# Shaping a nanobody against a LuxR-type domain

A lysine projects from one helix of this target, a positive charge beside a patch of leucines. The target is an HTH LuxR-type domain-containing protein from Cyanophyceae, and the binder was a nanobody. All structures and binding outcomes here were computed, and none was measured.

Target sequence: MQHNNSISLDSDPQVKVPSNVKLSATELKVILLAAKGLSNREIASQLNVSRRTIEVHVSNMLNKTSLHTRTELVRWAIESKLVEA

Starting nanobody: EVQLVESGGGLVQAGGSLRLSCVASGIIISDNLMAWYRQPPGNERDWVATIVEDITTYADSVKGRFTVSRDNAKNTLYLQMNSLEPEDTATYYCWDFQNRIWGQGTLVTVSS

Numbering runs sequentially along each chain, without an antibody scheme. In the starting model, the binder's CDR2 loop met that lysine, Lys29, while CDR1 and CDR3 touched target Leu28 and Leu82. The starting design served as the first running best.

## Thr50 to Tyr, Asp54 to Gly

Mutating threonine 50 to tyrosine and aspartate 54 to glycine was predicted to weaken binding greatly, leaving no reliable pose. In CDR2, Thr50 had touched target Leu32 and hydrogen-bonded to the Leu82 backbone, while Asp54 formed a salt bridge with Lys29. Tyrosine may have been too bulky, and glycine cannot pair with a charge.

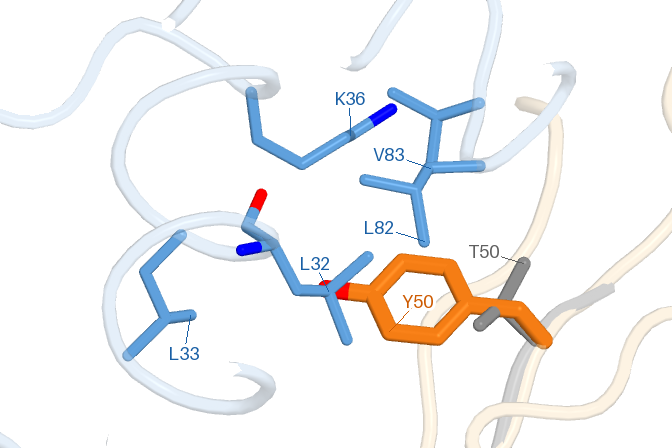
Threonine 50 to tyrosine, overlaid on the earlier pose near target Leu32 and Leu82, with the old side chain gray, the new orange and target residues blue. In every panel, a dashed line is a polar contact in that particular model; only those that persist from model to model count as bonds in the text.

## Phe97 to Met, Gln98 to Leu

The candidate with phenylalanine 97 to methionine and glutamine 98 to leucine ranked far lower and could not be placed confidently. These CDR3 mutations removed a ring lying against target Leu28, Trp76, Ser80 and Leu82, and an amide at a position bonded to the Leu23 backbone. Either loss could have mattered.

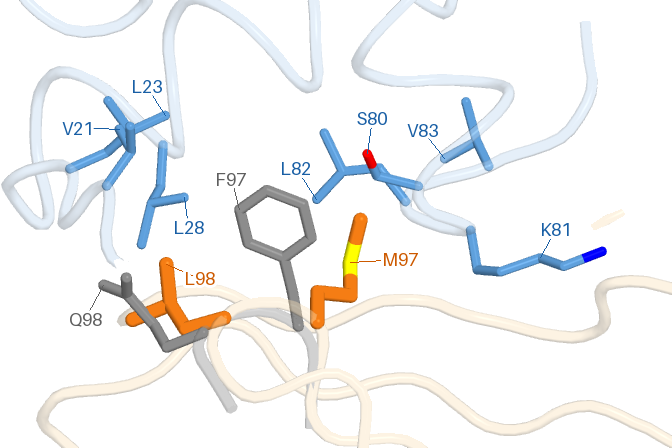
Phenylalanine 97 to methionine and glutamine 98 to leucine, overlaid on the earlier pose near target Leu23, Leu28 and Leu82.

## Ile55 to Leu, Gln98 to Phe

With isoleucine 55 to leucine and glutamine 98 to phenylalanine, the modelled interaction got much weaker and the pose uncertain. Ile55, in CDR2, had rested against target Lys29. Leucine shifted its branch point, while phenylalanine offered no polar group for the target's Leu23 backbone.

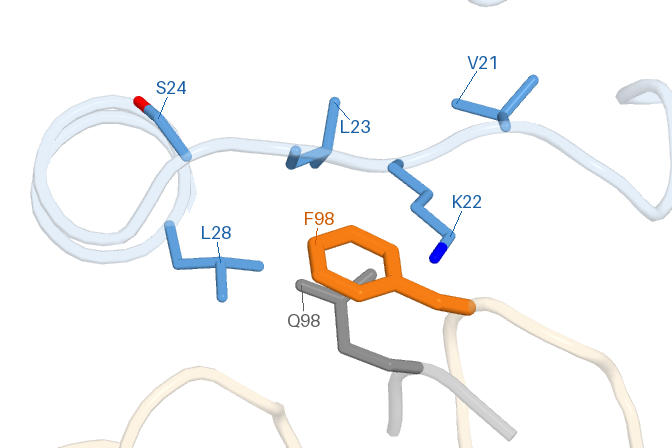
Glutamine 98 to phenylalanine, near target Lys22 and Leu23.

## Ile55 to Val, Thr57 to Val, Arg100 to Asn

Together, isoleucine 55 to valine, threonine 57 to valine and arginine 100 to asparagine were expected to enhance affinity greatly. This candidate became the running best.

Val55 still met target Lys29 and added target Leu33. Val57, also in CDR2, kept target Lys36 but lost Leu32. In CDR3, Arg100 had only grazed target Trp76 and Ser80, and Asn100 made no lasting contact.

Elsewhere, binder Leu33 reached target Leu32, binder Val52 reached Ala25, and the binder's Tyr58 backbone hydrogen-bonded to Lys36. Binder Phe97 lost target Leu28 and Ser80, and binder Tyr37 stopped packing against Lys81. Compact, nonpolar valines may have let CDR2 settle closer to the helix, though no single mutation could be credited.

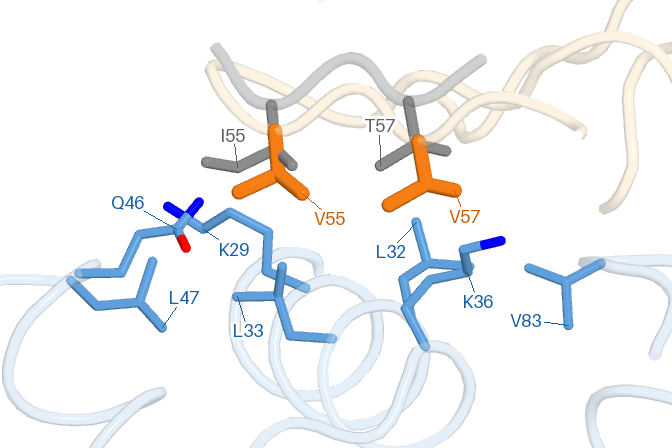
Isoleucine 55 to valine and threonine 57 to valine, near target Lys29, Leu33 and Lys36.

## Leu33 to Asn, Val57 to Ile, Phe97 to Ile

Changing leucine 33 to asparagine, valine 57 to isoleucine and phenylalanine 97 to isoleucine was predicted to weaken binding sharply, with no dependable pose. The binder's Leu33, in CDR1, had spanned target Leu28, Leu32 and Leu82, an oily patch that probably suited an amide poorly. The isoleucines also altered side chains facing target Lys36 and Trp76.

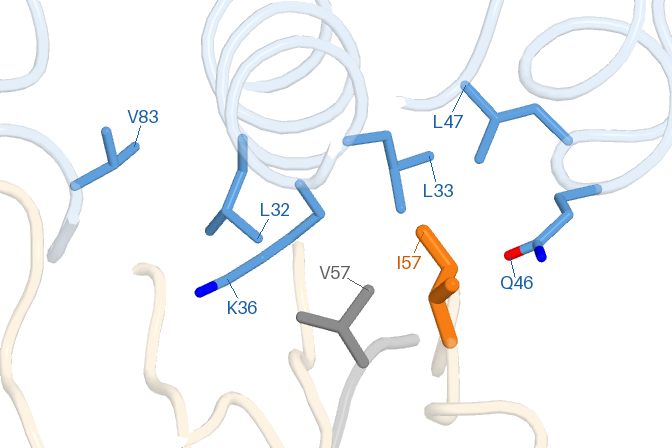
Valine 57 to isoleucine, near target Leu32 and Lys36.

## Asp54 to Ser, Val55 to Met

The pairing of aspartate 54 to serine and valine 55 to methionine ranked far below the running best. Ser54 lost the salt bridge to target Lys29, while Met55 kept valine's contacts and added Leu32. Some packing returned elsewhere, but binder Leu33 lost target Leu32 and binder Tyr58 lost its hydrogen bond. Extra nonpolar contact apparently could not offset these losses.

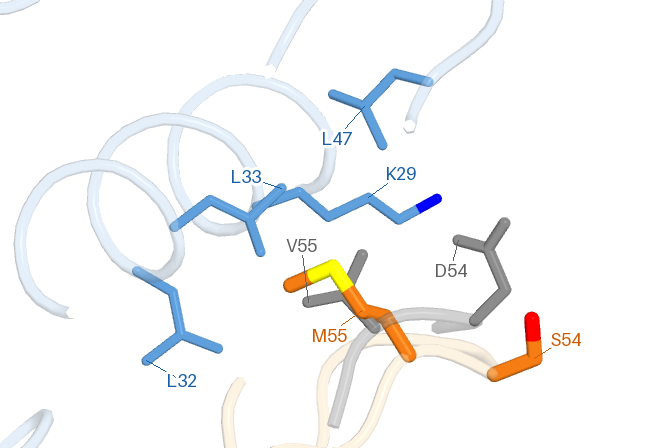
Aspartate 54 to serine and valine 55 to methionine, near target Lys29, Leu32 and Leu33.

## Leu33 to Met, Val55 to Tyr, Trp95 to Glu

Combining leucine 33 to methionine, valine 55 to tyrosine and tryptophan 95 to glutamate was expected to reduce affinity greatly. No clear pose emerged. In CDR3, Trp95 had lain against target Lys81 and Leu82, and glutamate replaced that broad ring with a charge. Flexible methionine and bulky tyrosine may also have fitted the helix poorly.

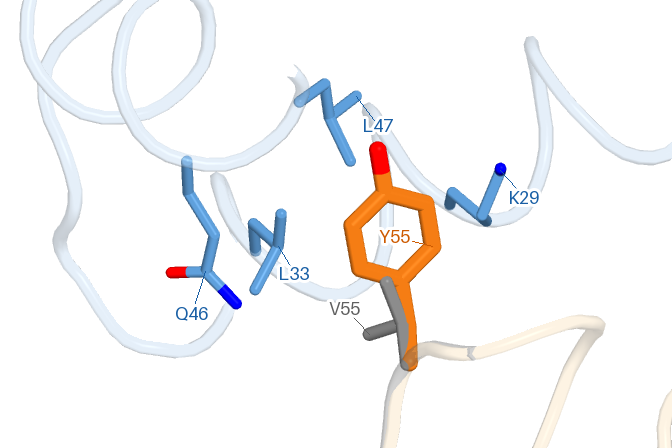
Valine 55 to tyrosine, overlaid on the earlier pose near target Lys29 and Leu33.

## Leu33 to Ile, Thr50 to Ile

After leucine 33 to isoleucine and threonine 50 to isoleucine, the modelled interaction got far weaker, without a trustworthy pose. Both original residues had touched target Leu32. Isoleucine branches nearer the backbone than leucine, and it lacks the threonine hydroxyl that probably bonded to the target's Leu82 backbone.

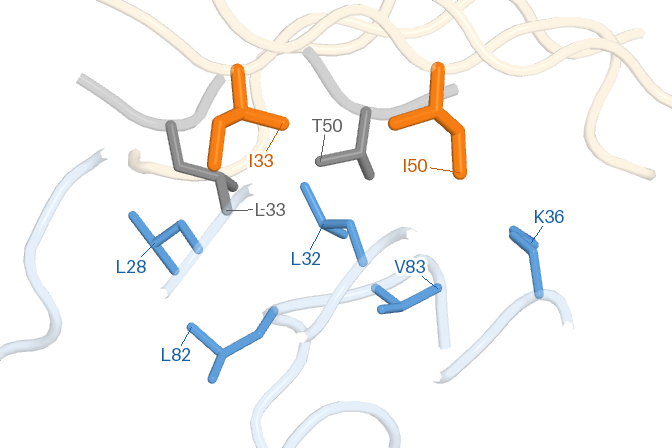
Leucine 33 to isoleucine and threonine 50 to isoleucine, near target Leu28, Leu32 and Leu82.

## Asp31 to Asn, Asn32 to His, Asn100 to Arg

A candidate carrying aspartate 31 to asparagine, asparagine 32 to histidine and asparagine 100 to arginine ranked about level, so the running best stayed. None of the old residues had touched the target steadily. In CDR1, Asn31 now brushed target Ala25 and His32 stayed clear, while Arg100 hydrogen-bonded to the target's Ser19 backbone. Binder Phe97 regained target Leu28 as Trp95 lost Leu82. These positions appeared peripheral, suggesting that the valines had driven the earlier gain.

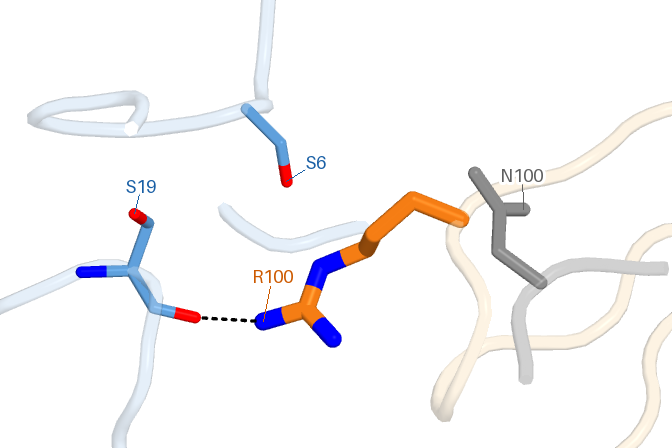
Asparagine 100 to arginine, near target Ser6 and Ser19.

## Leu33 to Tyr, Glu53 to Ser

Mutating leucine 33 to tyrosine and glutamate 53 to serine was predicted to weaken binding severely, and the pose became unreliable. Glu53, in CDR2, had touched target Ala25 and formed the other salt bridge to Lys29. Serine removed that charge, while tyrosine may have crowded the target's leucine patch.

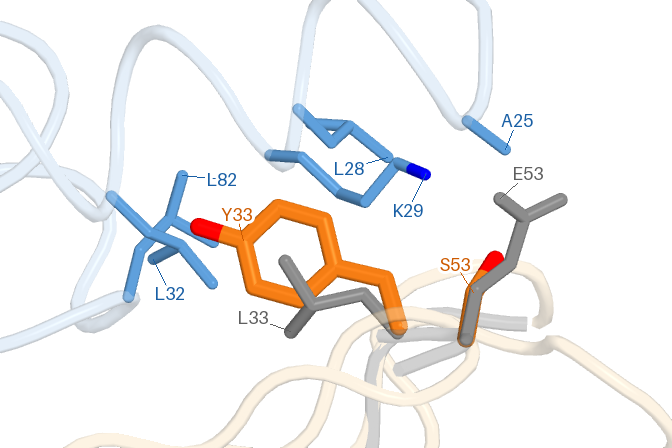
Leucine 33 to tyrosine and glutamate 53 to serine, overlaid on the earlier pose near target Leu28, Lys29 and Leu32.

## Leu33 to Phe, Glu53 to Asp, Phe97 to Tyr

With leucine 33 to phenylalanine, glutamate 53 to aspartate and phenylalanine 97 to tyrosine, the candidate ranked far lower and lacked a convincing pose. Aspartate kept the charge facing target Lys29 but shortened its reach. The other mutations added a ring among the target's leucines and a hydroxyl near its Trp76. Their effects could not be separated.

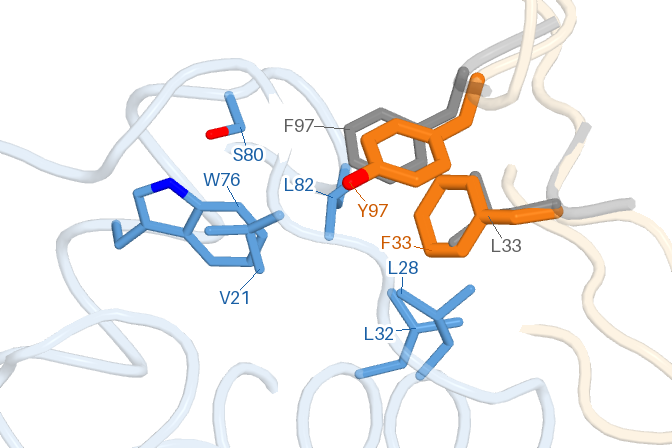
Leucine 33 to phenylalanine and phenylalanine 97 to tyrosine, overlaid on the earlier pose near target Leu28, Trp76 and Leu82.

## Leu33 to Ile, Glu53 to Asp, Asp54 to Glu

The set of leucine 33 to isoleucine, glutamate 53 to aspartate and aspartate 54 to glutamate was expected to reduce affinity steeply, and no pose was well supported. All three mutations preserved chemical class. The result suggested that exact geometry mattered around target Lys29, the leucine patch, or both.

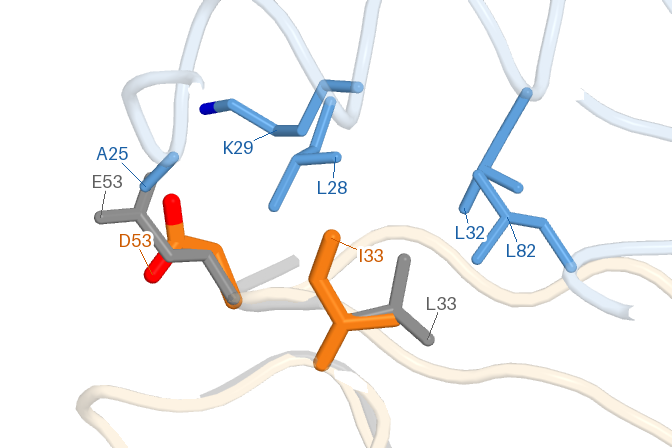
Leucine 33 to isoleucine and glutamate 53 to aspartate, overlaid on the earlier pose near target Leu28, Lys29 and Leu32.

## Ser30 to Asp, Phe97 to Tyr

Serine 30 to aspartate with phenylalanine 97 to tyrosine made the modelled interaction stronger, and this candidate became the running best. Position 30, in CDR1, had no stable target contact before or after. Tyr97 kept target Leu82 but lost Trp76. These contacts did not explain the gain, and neither mutation was tried alone. Tyr97 was evidently acceptable here, which cast suspicion on its earlier companions, Phe33 and Asp53.

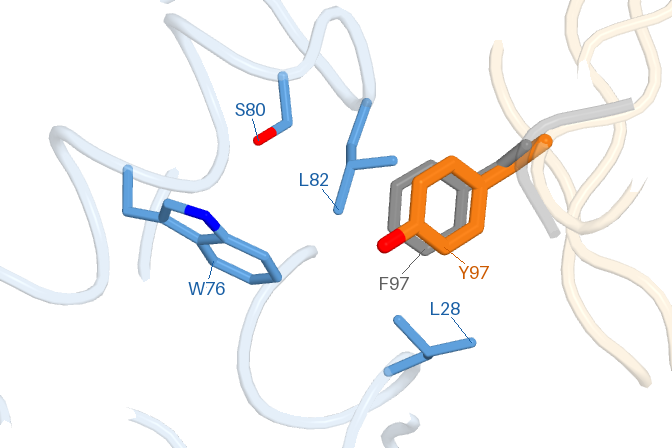
Phenylalanine 97 to tyrosine, near target Trp76 and Leu82.

## Glu53 to Ser, Asp54 to Thr

Changing glutamate 53 to serine and aspartate 54 to threonine was predicted to weaken binding greatly, leaving the pose unresolved. Both salt-bridge partners of target Lys29 were gone, and short, neutral hydroxyl side chains apparently could not replace them.

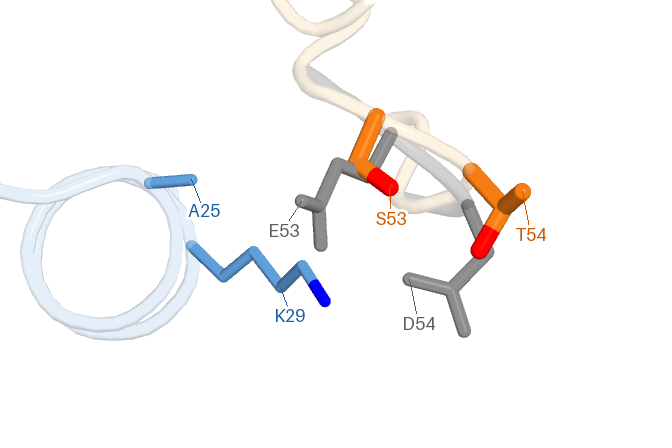
Glutamate 53 to serine and aspartate 54 to threonine, near target Ala25 and Lys29.

## Leu33 to Val, Asp54 to His

The candidate with leucine 33 to valine and aspartate 54 to histidine ranked far lower, with no credible pose. Valine may have been too short to span the target's three leucines, and histidine offered Lys29 no negative charge.

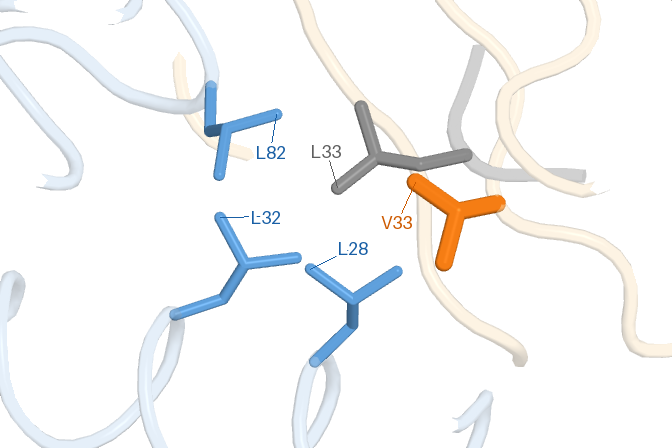
Leucine 33 to valine, near target Leu28, Leu32 and Leu82.

## Leu33 to His, Val57 to Ile

With leucine 33 to histidine and valine 57 to isoleucine, the modelled interaction got much weaker and its pose doubtful. Histidine brought a polar ring to the target's leucine patch. Isoleucine enlarged a side chain that by now touched both target Leu32 and Lys36, possibly crowding them.

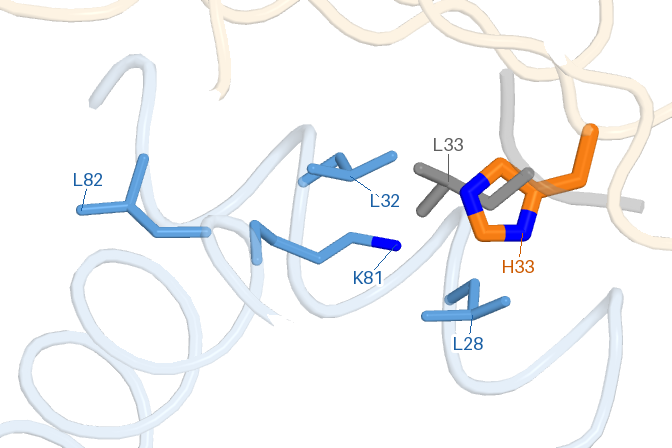
Leucine 33 to histidine, near target Leu28, Leu32 and Leu82.

## The final design

The best design carried Asp30, Val55, Val57, Tyr97 and Asn100. It ranked far above the start, with a confidently predicted interface.

Final nanobody: EVQLVESGGGLVQAGGSLRLSCVASGIIIDDNLMAWYRQPPGNERDWVATIVEDVTVYADSVKGRFTVSRDNAKNTLYLQMNSLEPEDTATYYCWDYQNNIWGQGTLVTVSS

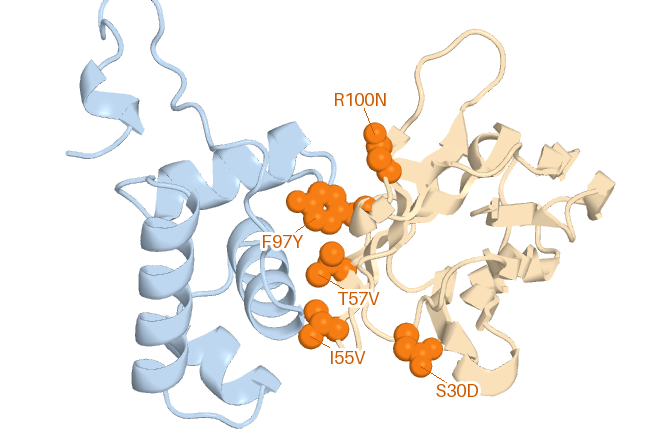
The final complex, with the target pale blue, the binder pale orange and side chains differing from the start as orange spheres.

## What this target wants

The predictions favored two acids, binder Glu53 and Asp54, around target Lys29, and leucine at binder position 33 against target Leu28, Leu32 and Leu82. Compact valines at binder positions 55 and 57 suited the helix from Lys29 to Lys36. Around target Leu82, the favored design kept a small hydrogen-bonding residue, Thr50, and two aromatics, Trp95 and Tyr97. Its framework Tyr37 and Trp47 met the target loop from Lys81 to Glu84, while positions 31, 32 and 100 appeared tolerant.

The predictions argued against removing or resizing either acid, replacing binder Leu33, enlarging Thr50 or the valines, and giving up the CDR3 rings. Because mutations always came in groups, these remain inferences from recurring patterns.